User: What chemical problem does this site pose?

Expert: The target, a UbiC transcription regulator-associated domain-containing protein from Brucella intermedia, presents strands, loops and helices that mix greasy side chains with charges. A nanobody must cover the former while satisfying the latter and any exposed backbone. All structures and binding effects here are computed, so they may be mistaken.

User: Residues are numbered sequentially along each chain, not by an antibody scheme, and every change is in the binder.

Target: MRRRLGLPEGEILVHMRAVHYGNGQPFQLEDRWVNLRASPELEKADFWQLNANEWLVRNAPYLRADLTFSAENANRRDARLLQTEPGQALLIMHRTTWNALGPITTARVAFQPGHLVSTEKAANRG

Starting nanobody: QVQLVESGGGLVQPGRSLRLSCAASGYPGYFFRMAWYRQAPGKQRELVASILGDNLTKYADSVKGRFTISRDNGKNTVYLQMNSLKPEDTAVYYCNVGSKDYWGQGTQVTVSS

Backbone model:
């Protein structure tokens, strides 16, 4: 992970793997690495009102964010945690954010089968 | 409201092992910090072990090498594996989550001949 992010060997990376539930059903798997030095208040964070991404966006401002969406067939672990079948098609999002000091966080998010990501029809500017 | 339920305590002889569990309910999210504390009679509550995320652990010097904290990603549950127990480990063990004062009721661990 450090090499993928281009971080020095001494950087402390915290790994978190969360299952997010809506109405008692698992809808999202989060596999996230956080640079503790870039987000020192993280040790005191309560994620009960804000998830980790929302907390980091508000408390560790970023200069750059990369998003990649892809499709993957559910492996056994993802299928078990999402309460679905192995091989089911999943929408996957990868997100990495940086500030002036370097990478803040990188995450892989697997959404439940049938999850949609929509935007409004693009305006002329975008 | 967050509720914490500890279990796994008991009376054991020195040198034996126990595994404590703490299940957190009433919050569907991920607790970034989970910890075990203990309080012996007449002493202040002390940190035994903490885990940040899945991987960053800290231990009190008195338990390093004997105790292991871990968590279950699919359940908001934290564990404390306590090996090579000593009479000095006798205490009520409490779990704690987040930065707020969310505490369980505690589970008694007694290490005695």
């Amino acid at each position: 992970m450090r090499r993928r992010l281009g971080l020095p060997e001494g950087e402390i990376l915290v790994h978190m793997r969360a299952v997010h539930y809506g109405n008692g059903q698992p809808f999202q798997l989060e596999d996230r690495w956080v640079n503790l030095r870039a987000s020192p208040e993280l040790e005191k964070a309560d994620f009960w009102q804000l998830n980790a991404n929302e907390w980091l966006v508000r408390n560790a401002p970023y200069l750059r964010a990369d998003l990649t969406f892809s499709a993957e067939n559910a492996n056994r672990r993802d299928a078990r945690l999402l309460q679905t079948e192995p091989g089911q098609a999943l929408l996957i999002m990868h997100r990495t954010t940086w500030n002036a000091l370097g990478p803040i966080t990188t995450a892989r998010v697997a959404f439940q089968p049938g999850h949609l990501v929509s935007t409004e029809k693009a305006a002329n500017r975008g | 409201q967050v509720q914490l339920v500890e279990s796994g305590g008991g009376l054991v002889q020195p040198g034996r092992s126990l595994r404590l569990s703490c299940a957190a309910s009433g919050y569907p999210g991920y607790f970034f910090r989970m910890a075990w504390y203990r309080q012996a009679p007449g002493k202040q509550r002390e940190l035994v072990a903490s885990i940040l995320g899945d991987n960053l652990t800290k231990y009190a010097d008195s338990v390093k090498g004997r105790f292991t904290i871990s968590r279950d990603n699919g359940k908001n549950t934290v564990y404390l594996q306590m090996n090579s127990l000593k009479p000095e480990d006798t205490a009520v063990y409490y779990c704690n989550v987040g930065s707020k004062d969310y505490w369980g009721q505690g589970t008694q661990v007694t290490v005695s001949s």

What happens with L52→Y/D54→K?

Expert: L52, in CDR2, rests on target E43. D54 touches target H15 and M16, hydrogen-bonds to the H15 and R17 backbone, and forms a salt bridge with R17. The variant is far inferior by the score, with no reliable placement. Lysine may repel R17, though tyrosine's bulk could also matter.

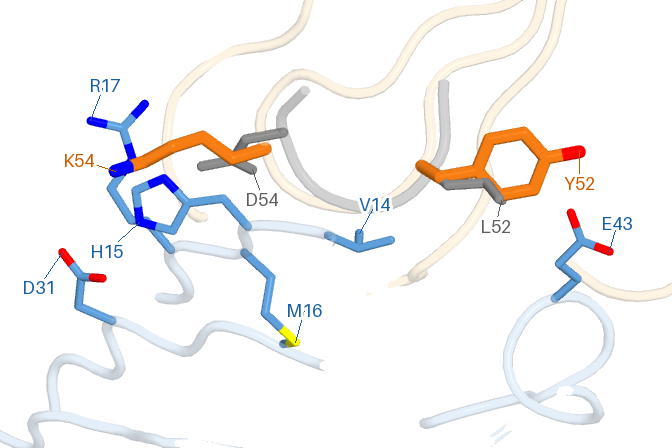
L52→Y/D54→K near target H15, R17 and E43, with old side chains gray, new ones orange and target residues blue. Here and below, any dashes link polar atoms that lie close in one sampled model; only those that persist from model to model count as bonds in the text.

User: And P28→V/K100→P?

Expert: P28 in CDR1 grazes target V19 and Y21, while K100 in CDR3 lies against W48. This pair is superior by the score and enters the working design. V28 meets target Y21, P100 keeps the W48 contact, and binder S99 gains D46. Proline may stiffen CDR3, but either change could be responsible.

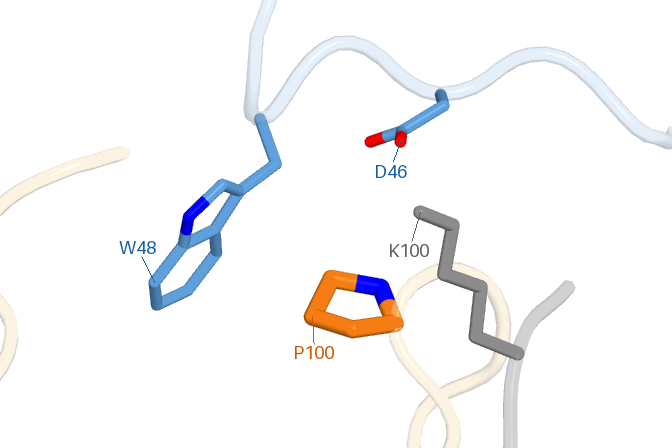
K100→P with target D46 and W48.

User: What about Y27→L/D54→L?

Expert: Y27 in CDR1 leans on target W48, and D54 holds the H15–R17 strand. By the score, the result is far inferior. No credible complex emerges, perhaps because leucines supply neither an aromatic face nor a negative charge.

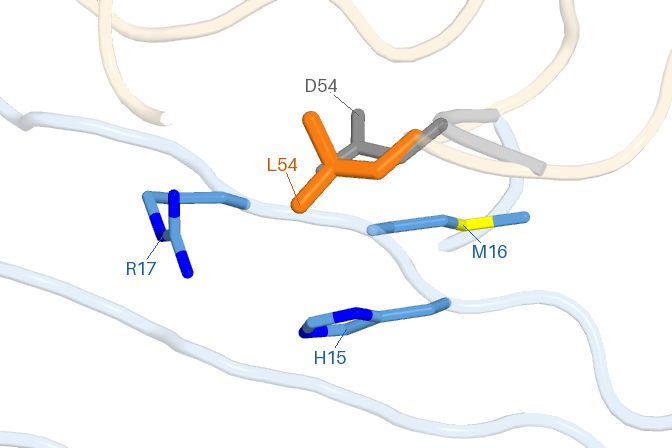
D54→L with target H15, M16 and R17.

User: How does Y27→N/S99→W fare?

Expert: Y27 contacts target W48, and S99 contacts D46. The step is far inferior by the score. The binder shifts: N27 meets target Y21, W99 only brushes W48, and binder V28 and K58 lose their partners, Y21 and E43. The added ring apparently cannot replace the one removed.

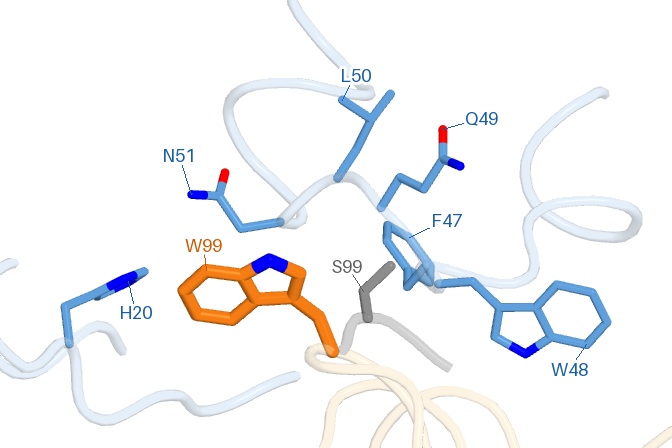
S99→W near target F47, W48 and Q49.

User: What of Y27→W/K58→T?

Expert: Y27 sits against target W48, and K58 in CDR2 pairs with E43. This is far inferior by the score. W27 hardly reaches W48, T58 has no stable partner, and binder V2 loses W48. Poorer ring fit and the missing salt bridge may both contribute.

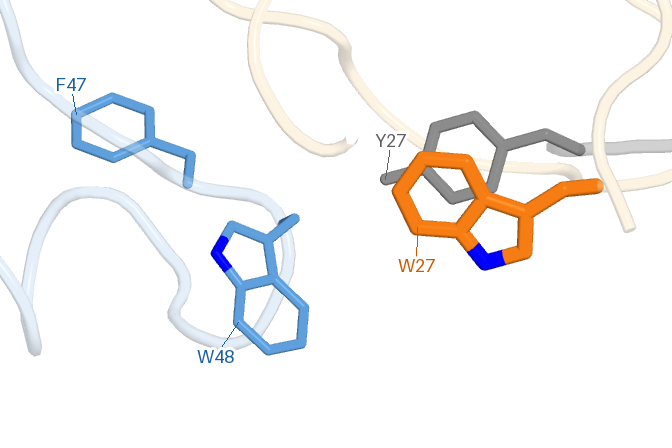
Y27→W with target F47 and W48.

User: And V28→P/F31→I?

Expert: V28 touches target Y21, while F31, also in CDR1, touches W48. The variant is superior by the score, so both changes are kept. The restored P28 now lies on W48, and I31 makes no lasting target contact. Removing the phenyl ring may let proline settle against the indole.

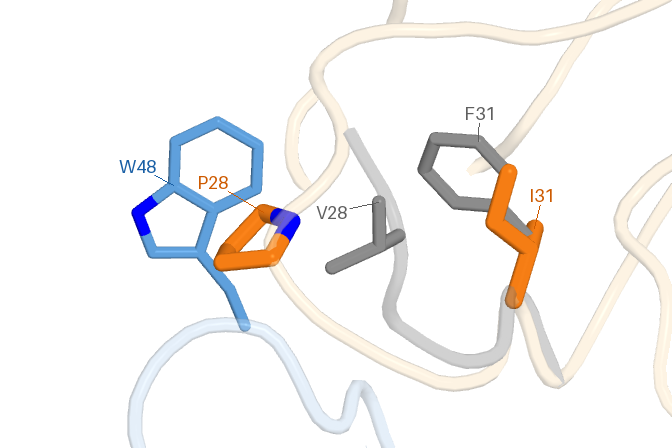
V28→P/F31→I with target W48.

User: What does Y27→R/D54→N do?

Expert: Y27 covers target W48, and D54 bonds to H15 and R17. By the score it is far inferior, and its position is uncertain. Asparagine keeps aspartate's shape without the charge, suggesting that the salt bridge matters, but arginine's effect cannot be separated out.

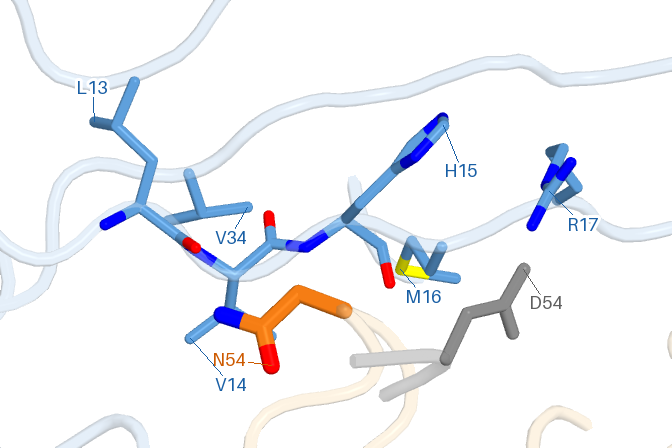
D54→N near target H15, M16 and R17.

User: How about P28→L/L52→A?

Expert: P28 contacts target W48, and L52 now spans V14 and E43. The pair is far inferior by the score, giving no dependable pose. Leucine may loosen CDR1, while alanine is probably too short to cover V14.

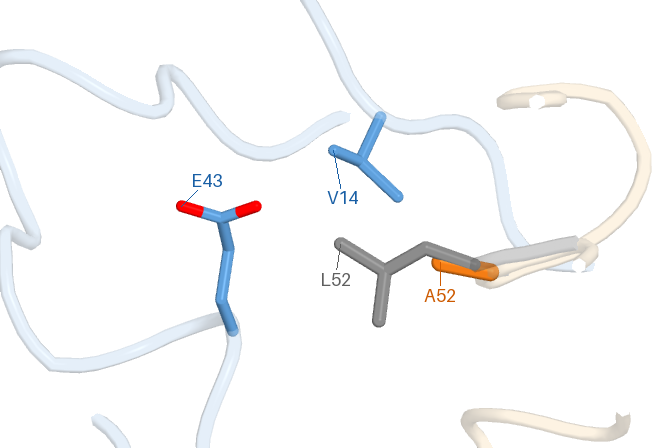
L52→A with target V14 and E43.

User: And Y27→D/L52→P?

Expert: Y27 rests on target W48, and L52 on V14 and E43. Here the design is far inferior by the score and finds no settled placement. Aspartate is a poor partner for an indole, and proline may distort the start of CDR2.

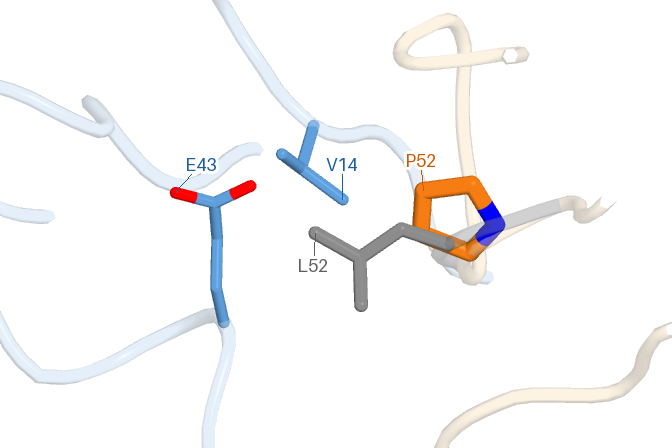
L52→P with target V14 and E43.

User: What comes of Y27→W/P28→I?

Expert: Both original residues touch target W48. The variant is inferior by the score. W27 retains that contact, but I28 has none that persists. Binder L52 loses target V14, and framework N73 loses its hydrogen bond and packing with R17. A reshaped CDR1 may disturb the wider fit.

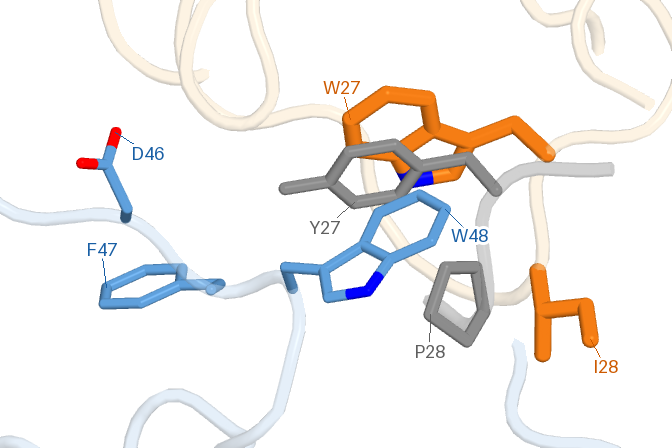
Y27→W/P28→I with target D46, F47 and W48.

User: What about D54→E/N55→S?

Expert: D54 grips target H15–R17. N55 hydrogen-bonds to the backbone of target L13 and H15 and touches V14 and H15. By the score, this step is far inferior, with no trustworthy complex. The charge survives, so exact reach probably matters: glutamate is longer and serine shorter.

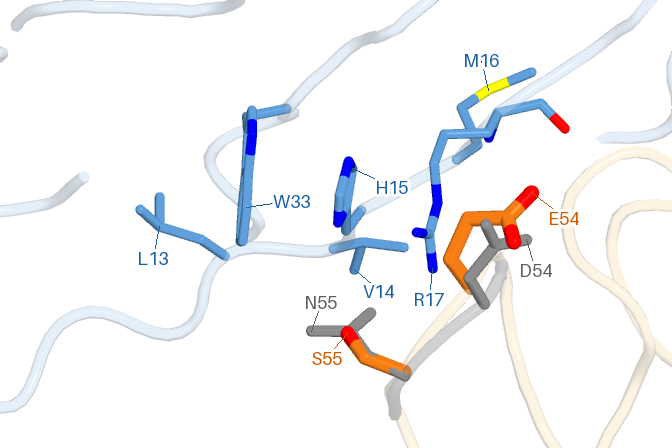
D54→E/N55→S along target L13–R17.

User: And D54→G/S99→A?

Expert: D54 binds the same target strand, and S99 touches D46. The outcome is far inferior by the score, and the binder cannot be placed reliably. Glycine removes the carboxylate and adds flexibility, plausibly a greater loss than serine's hydroxyl.

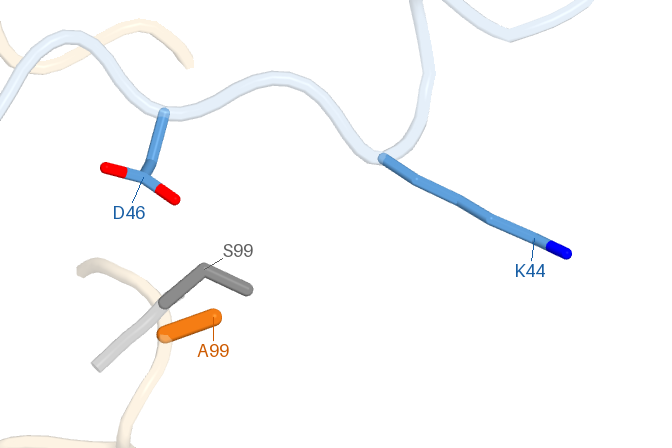
S99→A with target K44 and D46.

User: How does P28→T/L56→P turn out?

Expert: P28 lies on target W48, and L56 in CDR2 covers I12 and V14. It proves far inferior by the score. Neither replacement keeps a stable contact, and binder F32, D54 and N55 lose packing on target A45, M16 and H15, respectively. Giving up two nonpolar contacts likely loosens both loops.

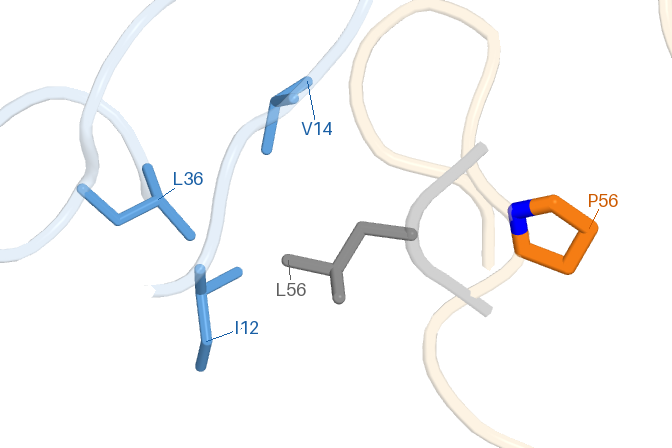
L56→P with target I12, V14 and L36.

User: What of Y30→R/G53→S?

Expert: Y30 in CDR1 lies across target M16, R17 and A18, while G53 skims V14 and H15. The variant is far inferior by the score and lacks a convincing pose. Arginine brings positive charge near R17, and serine may crowd the strand.

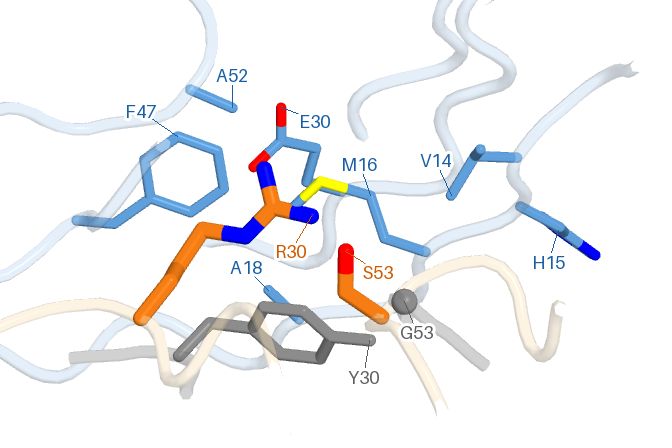
Y30→R/G53→S near target V14, H15, M16 and A18.

User: And L52→F/G98→A?

Expert: L52 contacts target V14 and E43, and G98 in CDR3 just reaches D46. By the score, the pair is far inferior. No clear placement results, possibly because both changes add bulk where room is limited.

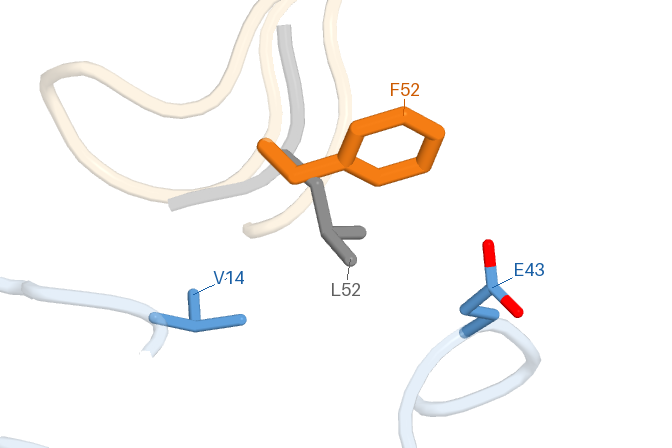
L52→F with target V14 and E43.

User: What happens with F32→L/T57→P?

Expert: F32 in CDR1 contacts target V14, M16, L42, A45 and F47, while T57 in CDR2 has no regular partner. This is superior by the score, and both join the working design. L32 keeps those contacts except V14, and P57 also stays clear of the target. Binder Y27 gains packing on F47, while L52 and K58 both lose E43. Leucine may fit this greasy patch better, or proline may steady CDR2.

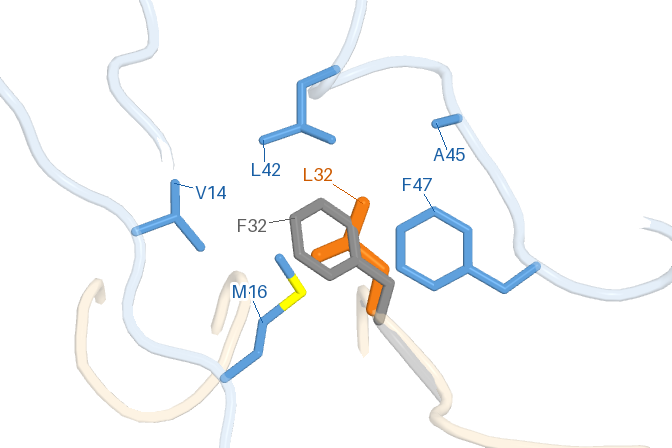
F32→L with target V14, M16, L42, A45 and F47.

User: And G26→I/G53→A?

Expert: G26 in CDR1 grazes target W48, and G53 grazes V14, H15 and M16. The step is far inferior by the score, leaving the pose unresolved. These light contacts explain little, though the loops may need glycine's small size or backbone freedom.

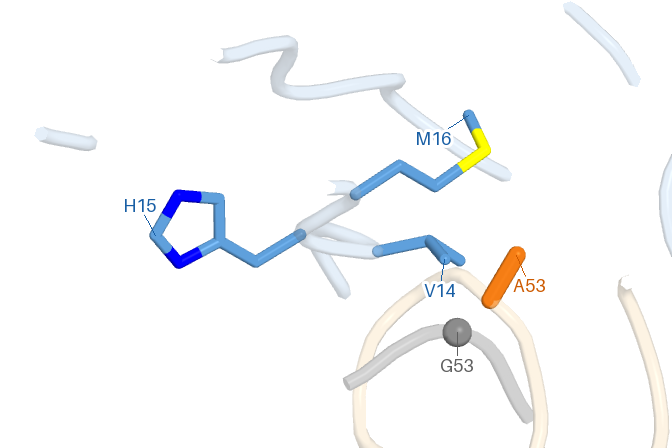
G53→A with target V14, H15 and M16.

User: Which design is best overall?

Expert: The one carrying F31→I/F32→L/T57→P/K100→P, with P28 restored. It is far superior to the start by the score, and its interface is predicted with confidence.

Final nanobody: QVQLVESGGGLVQPGRSLRLSCAASGYPGYILRMAWYRQAPGKQRELVASILGDNLPKYADSVKGRFTISRDNGKNTVYLQMNSLKPEDTAVYYCNVGSPDYWGQGTQVTVSS

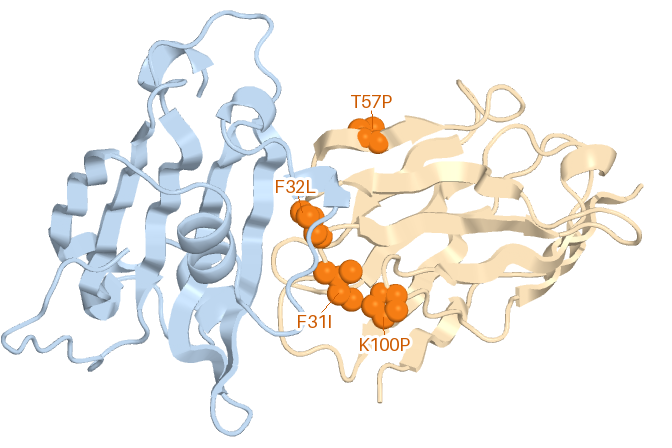
The whole final complex, target pale blue and binder pale orange, with side chains that differ from the start as orange spheres.

User: So what does this target want from a binder?

Expert: The predictions favor short polar side chains along the target's L13–R17 strand. Binder D54 and N55 hydrogen-bond to its backbone, and D54 pairs with R17, which framework N73 and G74 also engage. Binder L52 and L56 supply aliphatic cover for target V14, with L56 also reaching I12.

At target F47 and W48, they favor tyrosine at binder position 27, which both packs and bonds to the backbone, with V2 and P28 against W48. Between these regions, they favor aromatic Y30 over target M16–A18 and aliphatic L32 against M16, L42, A45 and F47. Binder R33 hydrogen-bonds to the backbone of target E43 and A45, whereas the K58 salt bridge appears dispensable.

The predictions disfavor replacing binder Y27, L52 or D54, enlarging G53, or putting proline at 52 or 56, although prolines at 57 and 100 are accommodated. Because every change came in a pair, these preferences for individual positions remain inferences.